The target is a YjcQ family protein from Romboutsia: MNDIKIKILDKLNFGLNVTYKTSGIERSLFNSIVKELAEDGYVKFTPETNEMFKDDVNNVRITSKGKEFIENYKK

The starting binder is an antibody Fv: VH: QVQLQESGGGLVNLGGSMTLSCVASGFTFSDYEMSWVRQTPEKTLELVAAISPDGSLTYYPDTLKGRVTISRDNAKKTLYLQMSSLNFEDTALYYCARIMPDSRAFDYWGQGTTVTVSS VL: DIELTQSPPSLPVSLGDQVSISCRSSQSLVDTDGDNLLHWYLQKPGQSPKLVIYKASKRFSGVPDRFSGSGSGTDFTLKISRVAAEDLGLYFCSQGFELPITFGSGTKLEIK

The predicted pose of the binder on its target:
């Protein structure tokens, strides 16, 4: 788990909305990282339906697996 | 036997500043997200600020950003709230509250400290 | 912000009555695990709020079983099966789904 993934999970677990704008992470990297976290079961997201922005992830939410991971990591 | 005890309230002039403190005992303070919640004279409850267990993340409502700062000293098991540019709407009973993991329910509250803003 | 609408604002009762308090959310409070992040607090006169029910239906430690919570999504109910004197006070719902954590406007449970 790299530092960017840890920061995203920590913010989501705290209750913050995390987007590429609020995170300060480059847009394509942010989208890729969230998709990796989702593949591993740590988050869920809503895919963007607008074809112009089709690679974007929306409404990123942490799962119980993600919460357990980040809480144990920070202990 | 979780205990939270606030202090530092009182009378403050319009535009003034003050710092509230909350001393915690009976639990591992550094494991918990903490918050300040205030109750207005009309009895409405509103979140003033929240802070992550290690202090690295904070949250403020938009109406309070720029004039409120939450901080914690985990070694002293103490939570702080600094307020500046106080106005009449800040008159309230200020509670220190512990946040449950997962649910974000407030499972333990202090007794509160009163802030009264006067001209 | 998520708005919580409580009703009624005042609820006069006799001891022993069964009562219900309603809380409606402006959006769904269901998290990724299917839990409803809606909580209930009681503030007795002169006291701080105390947690009664969390996650819509779970009783907090020490809360008598005459308290029950129900509902899902946007509509939630707190029920007290036999009101005792120690149950009188101001009830608030609150959501833990997102920041800022918000509260309903309160329901005052008081003797007729």
């Amino acid at each position: 788990m790299n530092d960017i993934k840890i920061k995203i999970l920590d913010k989501l677990n705290f209750g913050l909305n995390v987007t590429y704008k609020t995170s300060g992470i480059e847009r394509s990297l942010f989208n890729s990282i969230v998709k990796e976290l989702a593949e591993d079961g740590y988050v869920k997201f809503t895919p963007e339906t607008n074809e112009m922005f089709k690679d974007d992830v929306n409404n990123v939410r942490i799962t119980s697996k993600g919460k357990e991971f980040i809480e144990n990591y920070k202990k | 036997q979780v205990q939270l005890q606030e202090s530092g309230g009182g009378l403050v002039n319009l535009g003034g500043s003050m710092t509230l403190s909350c001393v915690a005992s009976g639990f591992t303070f550094s494991d918990y997200e903490m918050s300040w919640v205030r109750q207005t004279p009309e009895k409405t409850l509103e979140l003033v600020a929240a802070i992550s267990p290690d202090g690295s993340l904070t949250y403020y409502p938009d109406t309070l950003k720029g004039r409120v700062t939450i901080s914690r000293d985990n070694a002293k098991k103490t939570l702080y709230l600094q307020m500046s540019s106080l106005n009449f709407e800040d008159t309230a009973l200020y509670y220190c509250a512990r946040i449950m993991p997962d649910s974000r329910a407030f499972d333990y509250w202090g007794q509160g400290t009163t802030v009264t803003v006067s001209s | 912000d998520i708005e919580l609408t409580q009703s009624p604002p005042s609820l006069p009762v006799s001891l022993g009555d069964q009562v219900s308090i309603s809380c409606r959310s402006s959006q769904s409070l269901v998290d990724t695990d299917g839990d409803n992040l809606l909580h209930w607090y009681l503030q007795k006169p002169g006291q701080s709020p105390k947690l009664v029910i969390y996650k819509a239906s779970k009783r907090f430690s020490g809360v008598p079983d005459r308290f029950s919570g129900s509902g899902s999504g946007t509509d939630f109910t707190l029920k007290i099966s036999r009101v005792a004197a120690e149950d009188l006070g101001l009830y608030f719902c609150s959501q833990g789904f997102e920041l800022p954590i918000t509260f309903g406007s309160g329901t005052k449970l008081e003797i007729k």

Binder residues carry H: for the heavy chain or L: for the light chain, and target residues have no prefix. Numbering runs sequentially along each chain. All structures and binding outcomes here are computed, not measured.

The site spans two stretches of helix and neighbouring loops. At the end of one stretch sits F14, surrounded by H:E33, H:A50, H:S52, H:L57, H:Y59 and L:L99. The other presents K67 and K74, which form salt bridges with H:D102 and H:D54, with E71 between them. The light chain covers loop residues K44, R61, I62 and T63.

## Mutant 1: neighbours in CDR-H3

Should I prioritize H:P101->K/H:D102->G when choosing which binders to make?

Result: Yes, binding is predicted to rise, and this mutant becomes the parent.

H:P101 has no stable contact, while its lysine replacement just reaches E71. Glycine gives up the salt bridge from H:D102 to K67, and L:D33 gains a hydrogen bond to the S64 backbone. A more flexible loop or a positive charge near E71 may outweigh the lost bridge, but neither mutation is tested alone.

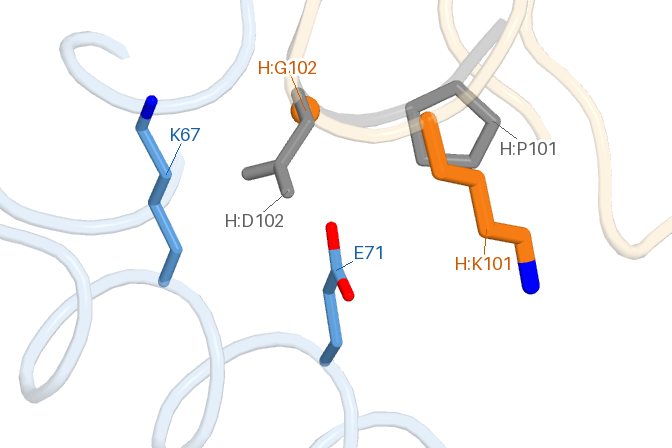
H:P101->K/H:D102->G near K67 and E71, with old side chains gray, new ones orange and target residues blue. Each close-up shows one of several predicted models, with close polar atoms joined by dashes; a bond that most other predictions lack is treated as absent in the text.

## Mutant 2: tyrosine and arginine in CDR-H2

How does H:I51->Y/H:L57->R alter the way the binder recognises the target?

Result: Predicted recognition worsens sharply, so the parent stays.

In the parent, H:L57 rests against D10, K11 and F14, while H:I51 only grazes F14. The mutant cannot be placed reliably on the target, so its contacts are unknown. Arginine may fit leucine's spot poorly, or the bulky tyrosine may distort the loop.

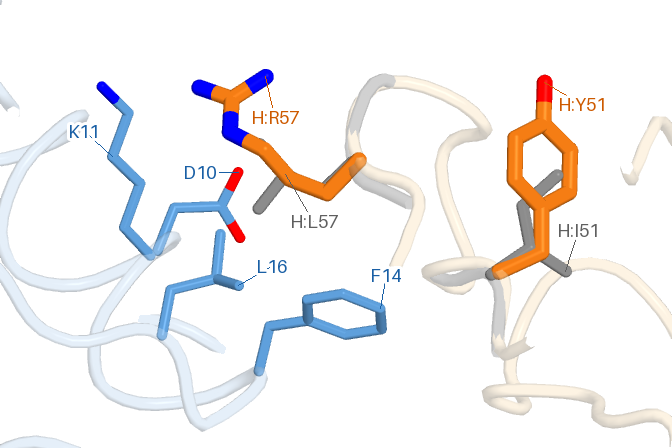
H:I51->Y/H:L57->R laid onto the parent's pose, beside D10, K11, F14 and L16.

## Mutant 3: CDR-H3 and CDR-L1

Is the H:G102->F/L:L37->K mutant a stronger binder?

Result: Yes, it is predicted to be stronger, and both mutations carry forward.

Where glycine only skims K67, phenylalanine lies against K67 and E71, plausibly using the hydrocarbon stems of those charged side chains. L:L37 has no lasting contact, and its replacement puts a positive charge near K67, which would normally repel. Elsewhere, L:D31 gains a salt bridge to R61, while L:D33 loses its packing and backbone hydrogen bond with S64. Either mutation could account for the gain.

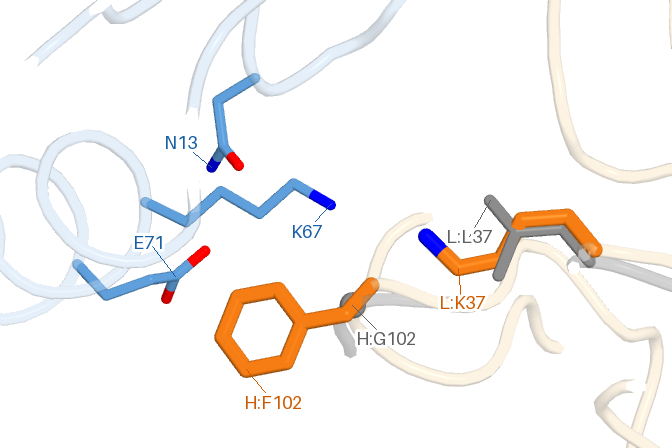
H:G102->F/L:L37->K with N13, K67 and E71.

## Mutant 4: moving a lysine

Does H:F102->K/L:K37->Y deserve priority?

Result: Not particularly. Predicted binding is about the same, and the parent is kept.

H:K102 keeps the packing on E71 and adds a salt bridge to it, but no longer lies against K67. L:Y37 replaces the like-charge pairing with a hydrogen bond to K67. Both look attractive, so the contacts do not readily explain the flat outcome.

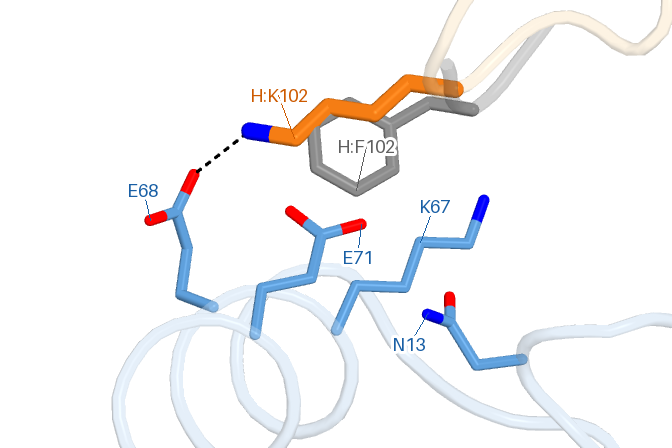
H:F102->K with N13, K67, E68 and E71.

## Mutant 5: around F14

What does H:E33->L/L:L99->Y do to recognition of the target?

Result: Modelled recognition is essentially unchanged, and neither mutation is kept.

Leucine at H:33 in CDR-H1 contacts F14 as glutamate does, suggesting that the negative charge is dispensable. Tyrosine at L:99 in CDR-L3 keeps the G15 contact and adds F14. H:K101 settles against E71, but H:Y59 loses its packing on F14 and L:T32 on K44. These gains and losses may cancel.

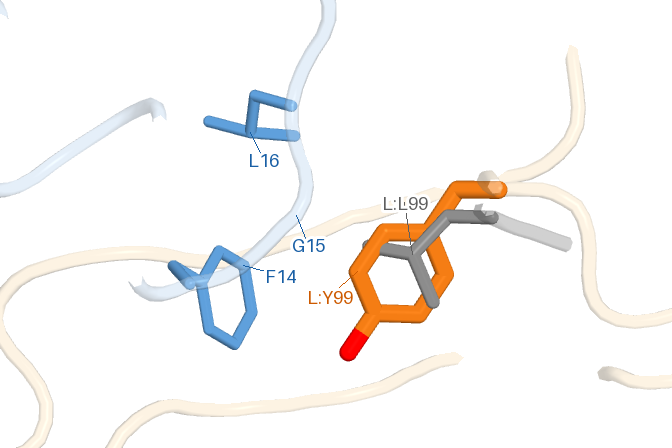
L:L99->Y beside F14, G15 and L16.

## Mutant 6: neighbours in CDR-L1

Does L:T32->P/L:D33->I make a stronger binder?

Result: No, it is predicted to be far weaker.

The parent's L:T32 fits against K44, I62 and T63 and hydrogen-bonds to the I62 backbone, while L:D33 lightly touches S64 and K67. No dependable pose emerges for the mutant. Proline cannot donate a hydrogen bond and isoleucine removes a negative charge near K67, so either could hurt.

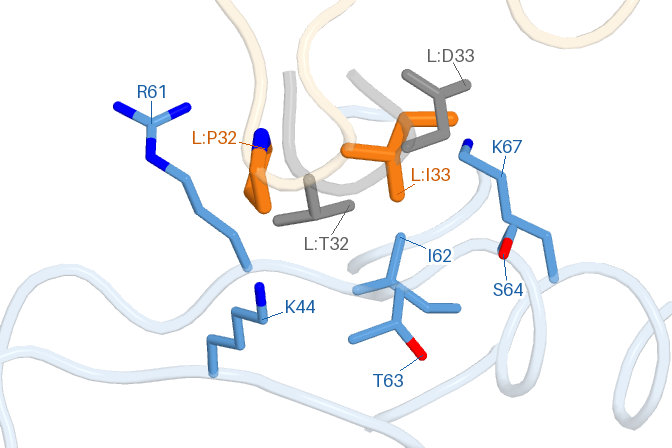
L:T32->P/L:D33->I with K44, R61, I62, T63, S64 and K67.

## Mutant 7: two phenylalanines

Should H:F102->M/L:F97->S be high on the list to make?

Result: No, deprioritize it. Computed binding falls steeply.

In the parent, H:F102 leans on K67 and E71, and L:F97 in CDR-L3 meets R61 through packing and a backbone hydrogen bond. The mutant's placement is uncertain. Methionine is a fairly conservative swap, so the small serine opposite R61 is the likelier culprit, though this pair cannot prove it.

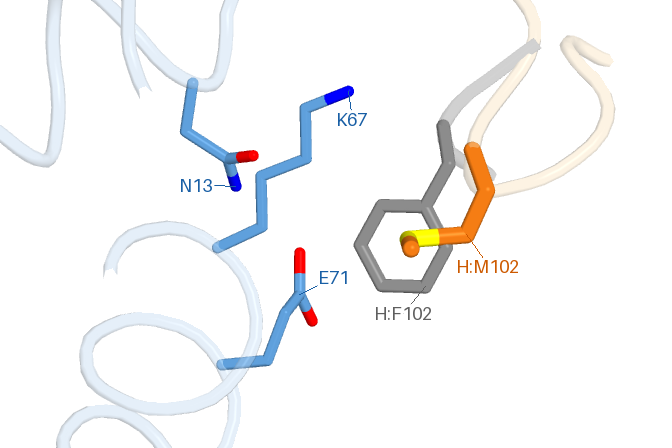
H:F102->M laid onto the parent's pose, near N13, K67 and E71.

## Mutant 8: serine and tyrosine

How does H:F102->S/L:T32->Y change recognition?

Result: Recognition is predicted to be much worse.

Serine at H:102 trades packing on K67 and E71 for a glancing contact with K67. Tyrosine at L:32 reaches K44 and R61 but loses threonine's contacts with I62 and T63, including the backbone hydrogen bond. L:D33 regains packing on S64, but the L:D31 salt bridge to R61 goes. The ring may be too large for a place where threonine sits close to the target's backbone.

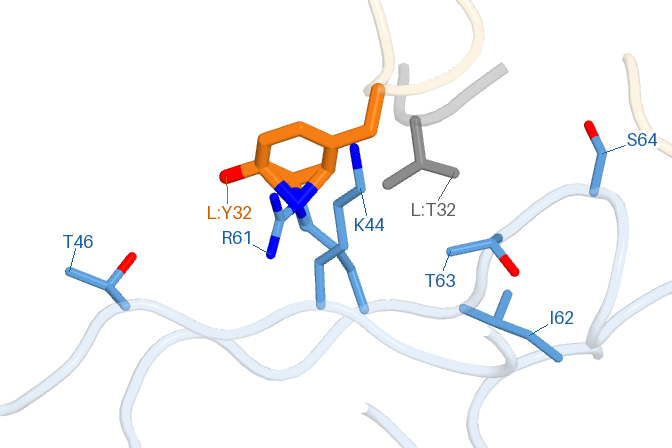
L:T32->Y among K44, R61, I62 and T63.

## Mutant 9: aspartate and arginine

Is H:E33->D/H:I51->R a stronger binder than the parent?

Result: No, it is expected to bind far more weakly.

H:E33 lies against F14 in the parent, with H:I51 at the fringe of that contact. The mutant has no trustworthy pose to compare. Aspartate may be too short to reach F14, or arginine may disrupt CDR-H2, where this isoleucine typically points inward. The latter would also fit mutant 2.

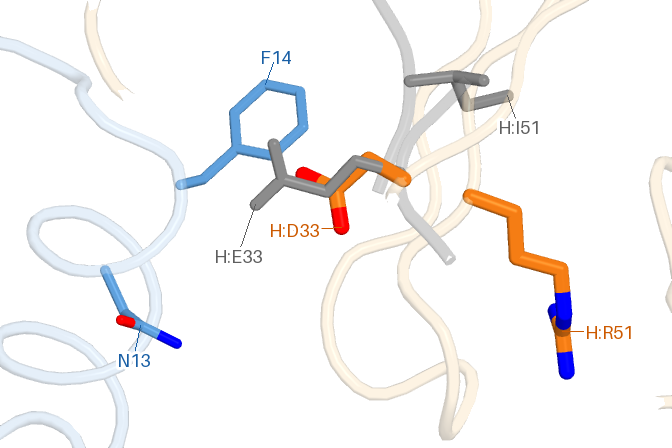
H:E33->D/H:I51->R near N13 and F14.

## Mutant 10: two light-chain loops

Should I prioritize L:K37->L/L:E98->F?

Result: There is no particular reason to. Predicted binding holds level, and the parent stays.

Restoring leucine removes the like charge near K67. L:E98 has no settled contact, and phenylalanine there only brushes G15. L:D33 recovers its S64 contacts and L:T32 picks up R61, but L:D31 and L:F97 lose their hold on R61. The light chain seems to exchange one set of contacts for a comparable one.

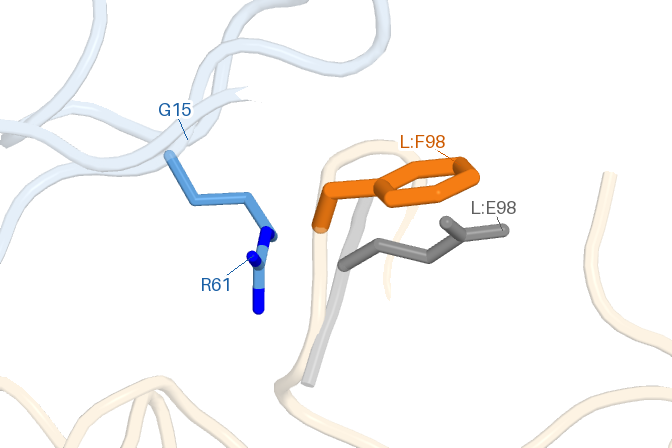
L:E98->F with G15 and R61.

## Mutant 11: CDR-H1 and CDR-H2

How does H:E33->R/H:L57->T affect recognition?

Result: Computed recognition deteriorates greatly.

Arginine keeps the F14 contact and adds a salt bridge to E71 and a hydrogen bond to the N13 backbone. H:R104 also gains one to the L12 backbone. Threonine, however, retains only F14 among leucine's partners, and H:Y59 comes off F14. Lost packing on D10 and K11 may cost more than the new polar bonds repay, or arginine may itself be hard to accommodate.

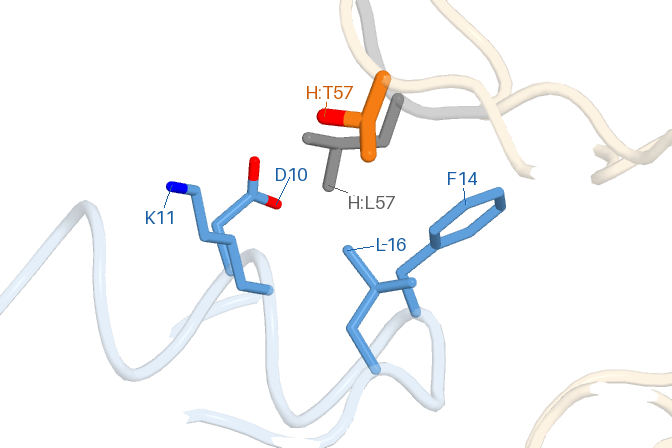
H:L57->T beside D10, K11, F14 and L16.

## Mutant 12: methionine and histidine

Is the H:L57->M/H:K101->H mutant a stronger binder?

Result: No, it is predicted to be weaker.

Methionine keeps leucine's contacts with D10, K11 and F14 and adds L16. Histidine, like lysine, only just reaches E71. The contacts do not explain the drop, though methionine's flexibility or histidine's weaker positive charge could contribute.

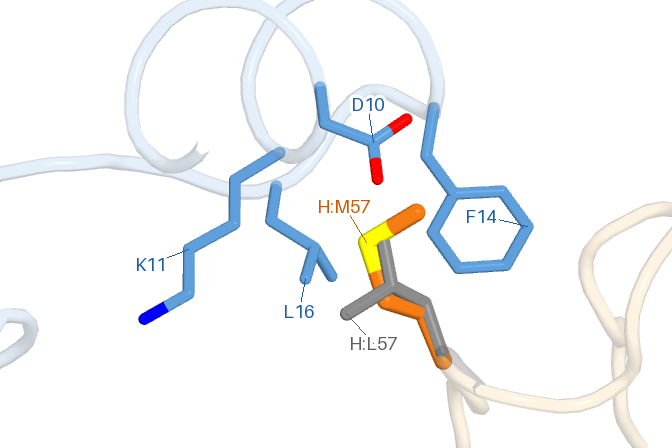
H:L57->M beside D10, K11, F14 and L16.

## Mutant 13: lysine and proline

Is H:L57->K/H:R104->P worth prioritizing?

Result: No, predicted binding drops a long way.

The mutant's position on the target is unresolved. Lysine puts a charge where leucine packs against D10, K11 and F14. Proline replaces an arginine that hydrogen-bonds to the N13 backbone, and may also bend CDR-H3. Any relief from removing that arginine's charge near R61 appears insufficient.

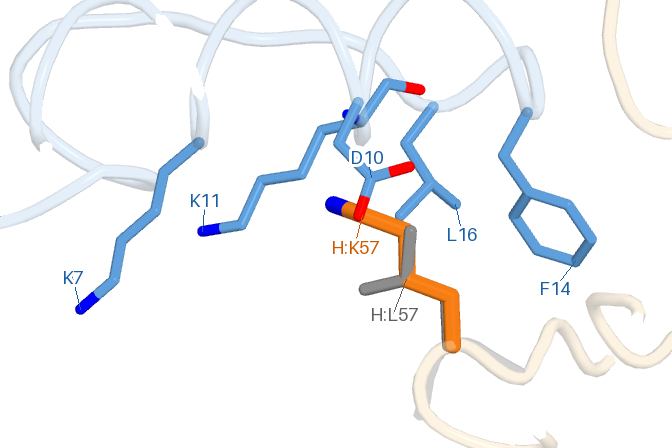
H:L57->K laid onto the parent's pose, with K7, D10, K11, F14 and L16.

## Mutant 14: aspartate and leucine

How does H:F102->D/L:V30->L alter recognition?

Result: Predicted recognition is about the same, so the parent remains.

Aspartate loses phenylalanine's packing on K67 and E71 and sits near the like-charged E71, without the K67 salt bridge it makes in the starting design. Neither valine nor leucine at L:30 in CDR-L1 holds a target contact. The level outcome suggests that the ring at H:102 contributes less than its contacts imply.

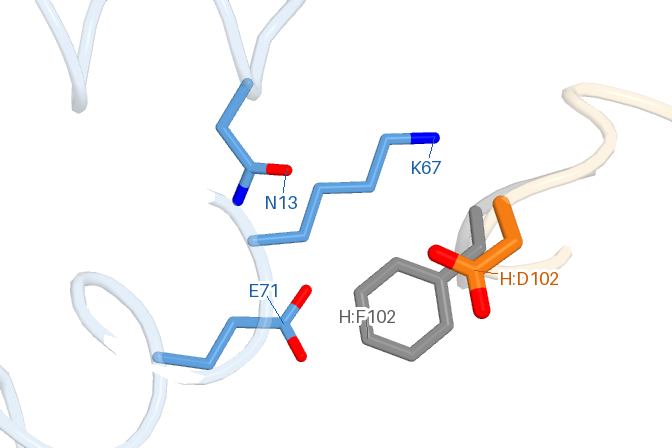
H:F102->D with N13, K67 and E71.

## Mutant 15: neighbours in CDR-H2

Does H:S56->G/H:L57->F bind more strongly?

Result: No, modelled binding is much weaker.

Glycine drops serine's faint contacts with D10 and K74. Phenylalanine touches everything leucine does, plus L16, so the contacts offer little explanation. As with methionine, reaching L16 may come with a poorer fit, or glycine may loosen the loop.

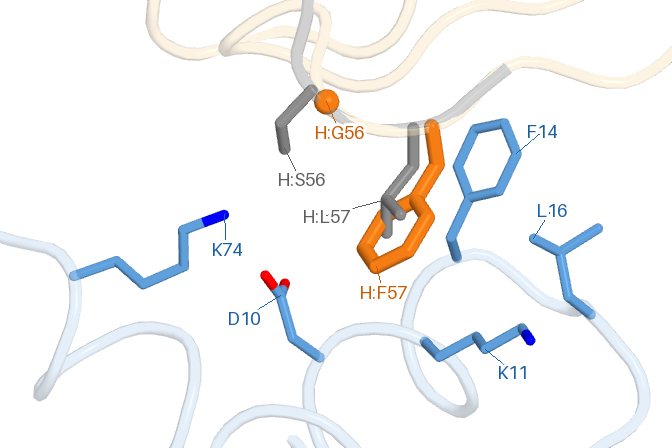
H:S56->G/H:L57->F with D10, K11, F14, L16 and K74.

## Mutant 16: lysine and glycine

Should I prioritize H:P53->K/H:F102->G?

Result: Yes, binding is expected to rise, and both mutations are kept.

H:P53 in CDR-H2 makes no consistent contact, while lysine comes just within reach of E71. Glycine surrenders the packing on K67 and E71, only grazing K67, and H:Y59 loses its packing on F14. Direct contacts do not account for the gain. As in mutant 1, a proline becomes a lysine near E71 alongside a glycine at H:102, hinting at longer-range attraction or useful loop freedom.

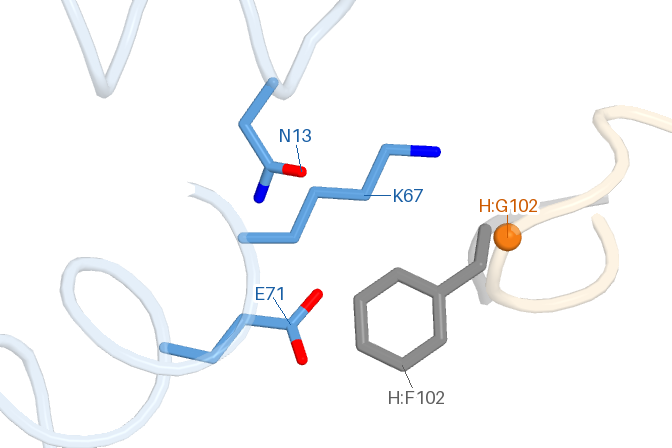
H:F102->G with N13, K67 and E71.

## What this target wants

Mutant 16 is the best design overall, with a confidently modelled interface and far better predicted binding than the start. Its net mutations are H:P53->K/H:P101->K/H:D102->G/L:L37->K.

Its sequence is: VH: QVQLQESGGGLVNLGGSMTLSCVASGFTFSDYEMSWVRQTPEKTLELVAAISKDGSLTYYPDTLKGRVTISRDNAKKTLYLQMSSLNFEDTALYYCARIMKGSRAFDYWGQGTTVTVSS VL: DIELTQSPPSLPVSLGDQVSISCRSSQSLVDTDGDNKLHWYLQKPGQSPKLVIYKASKRFSGVPDRFSGSGSGTDFTLKISRVAAEDLGLYFCSQGFELPITFGSGTKLEIK

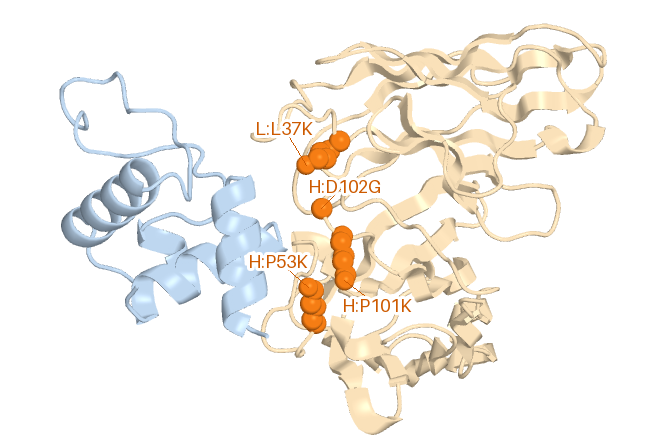
The whole final complex, with the target pale blue, the binder pale orange and side chains that differ from the start as orange spheres.

The predictions favor close packing around F14, supplied by H:E33, H:S52, H:L57 and L:L99. Leucine looks best suited to H:57, since every mutant replacing it fares worse, although each also carries a second mutation. H:33 and L:99 tolerate leucine and tyrosine together, so packing appears to matter more there than exact identity.

Around that core, the predictions favor polar anchors: acidic H:D54 and L:D31 opposite K74 and R61, H:R104 bonding to the backbone of N13 and F14, and a small hydrogen-bonding threonine at L:32 against I62. Aromatic L:F97 covers R61.

The room for change lies near K67 and E71. Lysines at H:53 and H:101 accompany predicted gains, and H:102 needs no side chain at all. The models argue against replacing H:L57, L:T32, L:F97 or H:R104, or enlarging H:I51, though paired mutations leave individual blame uncertain. They also give no reason to choose a mutant merely because it makes more contacts.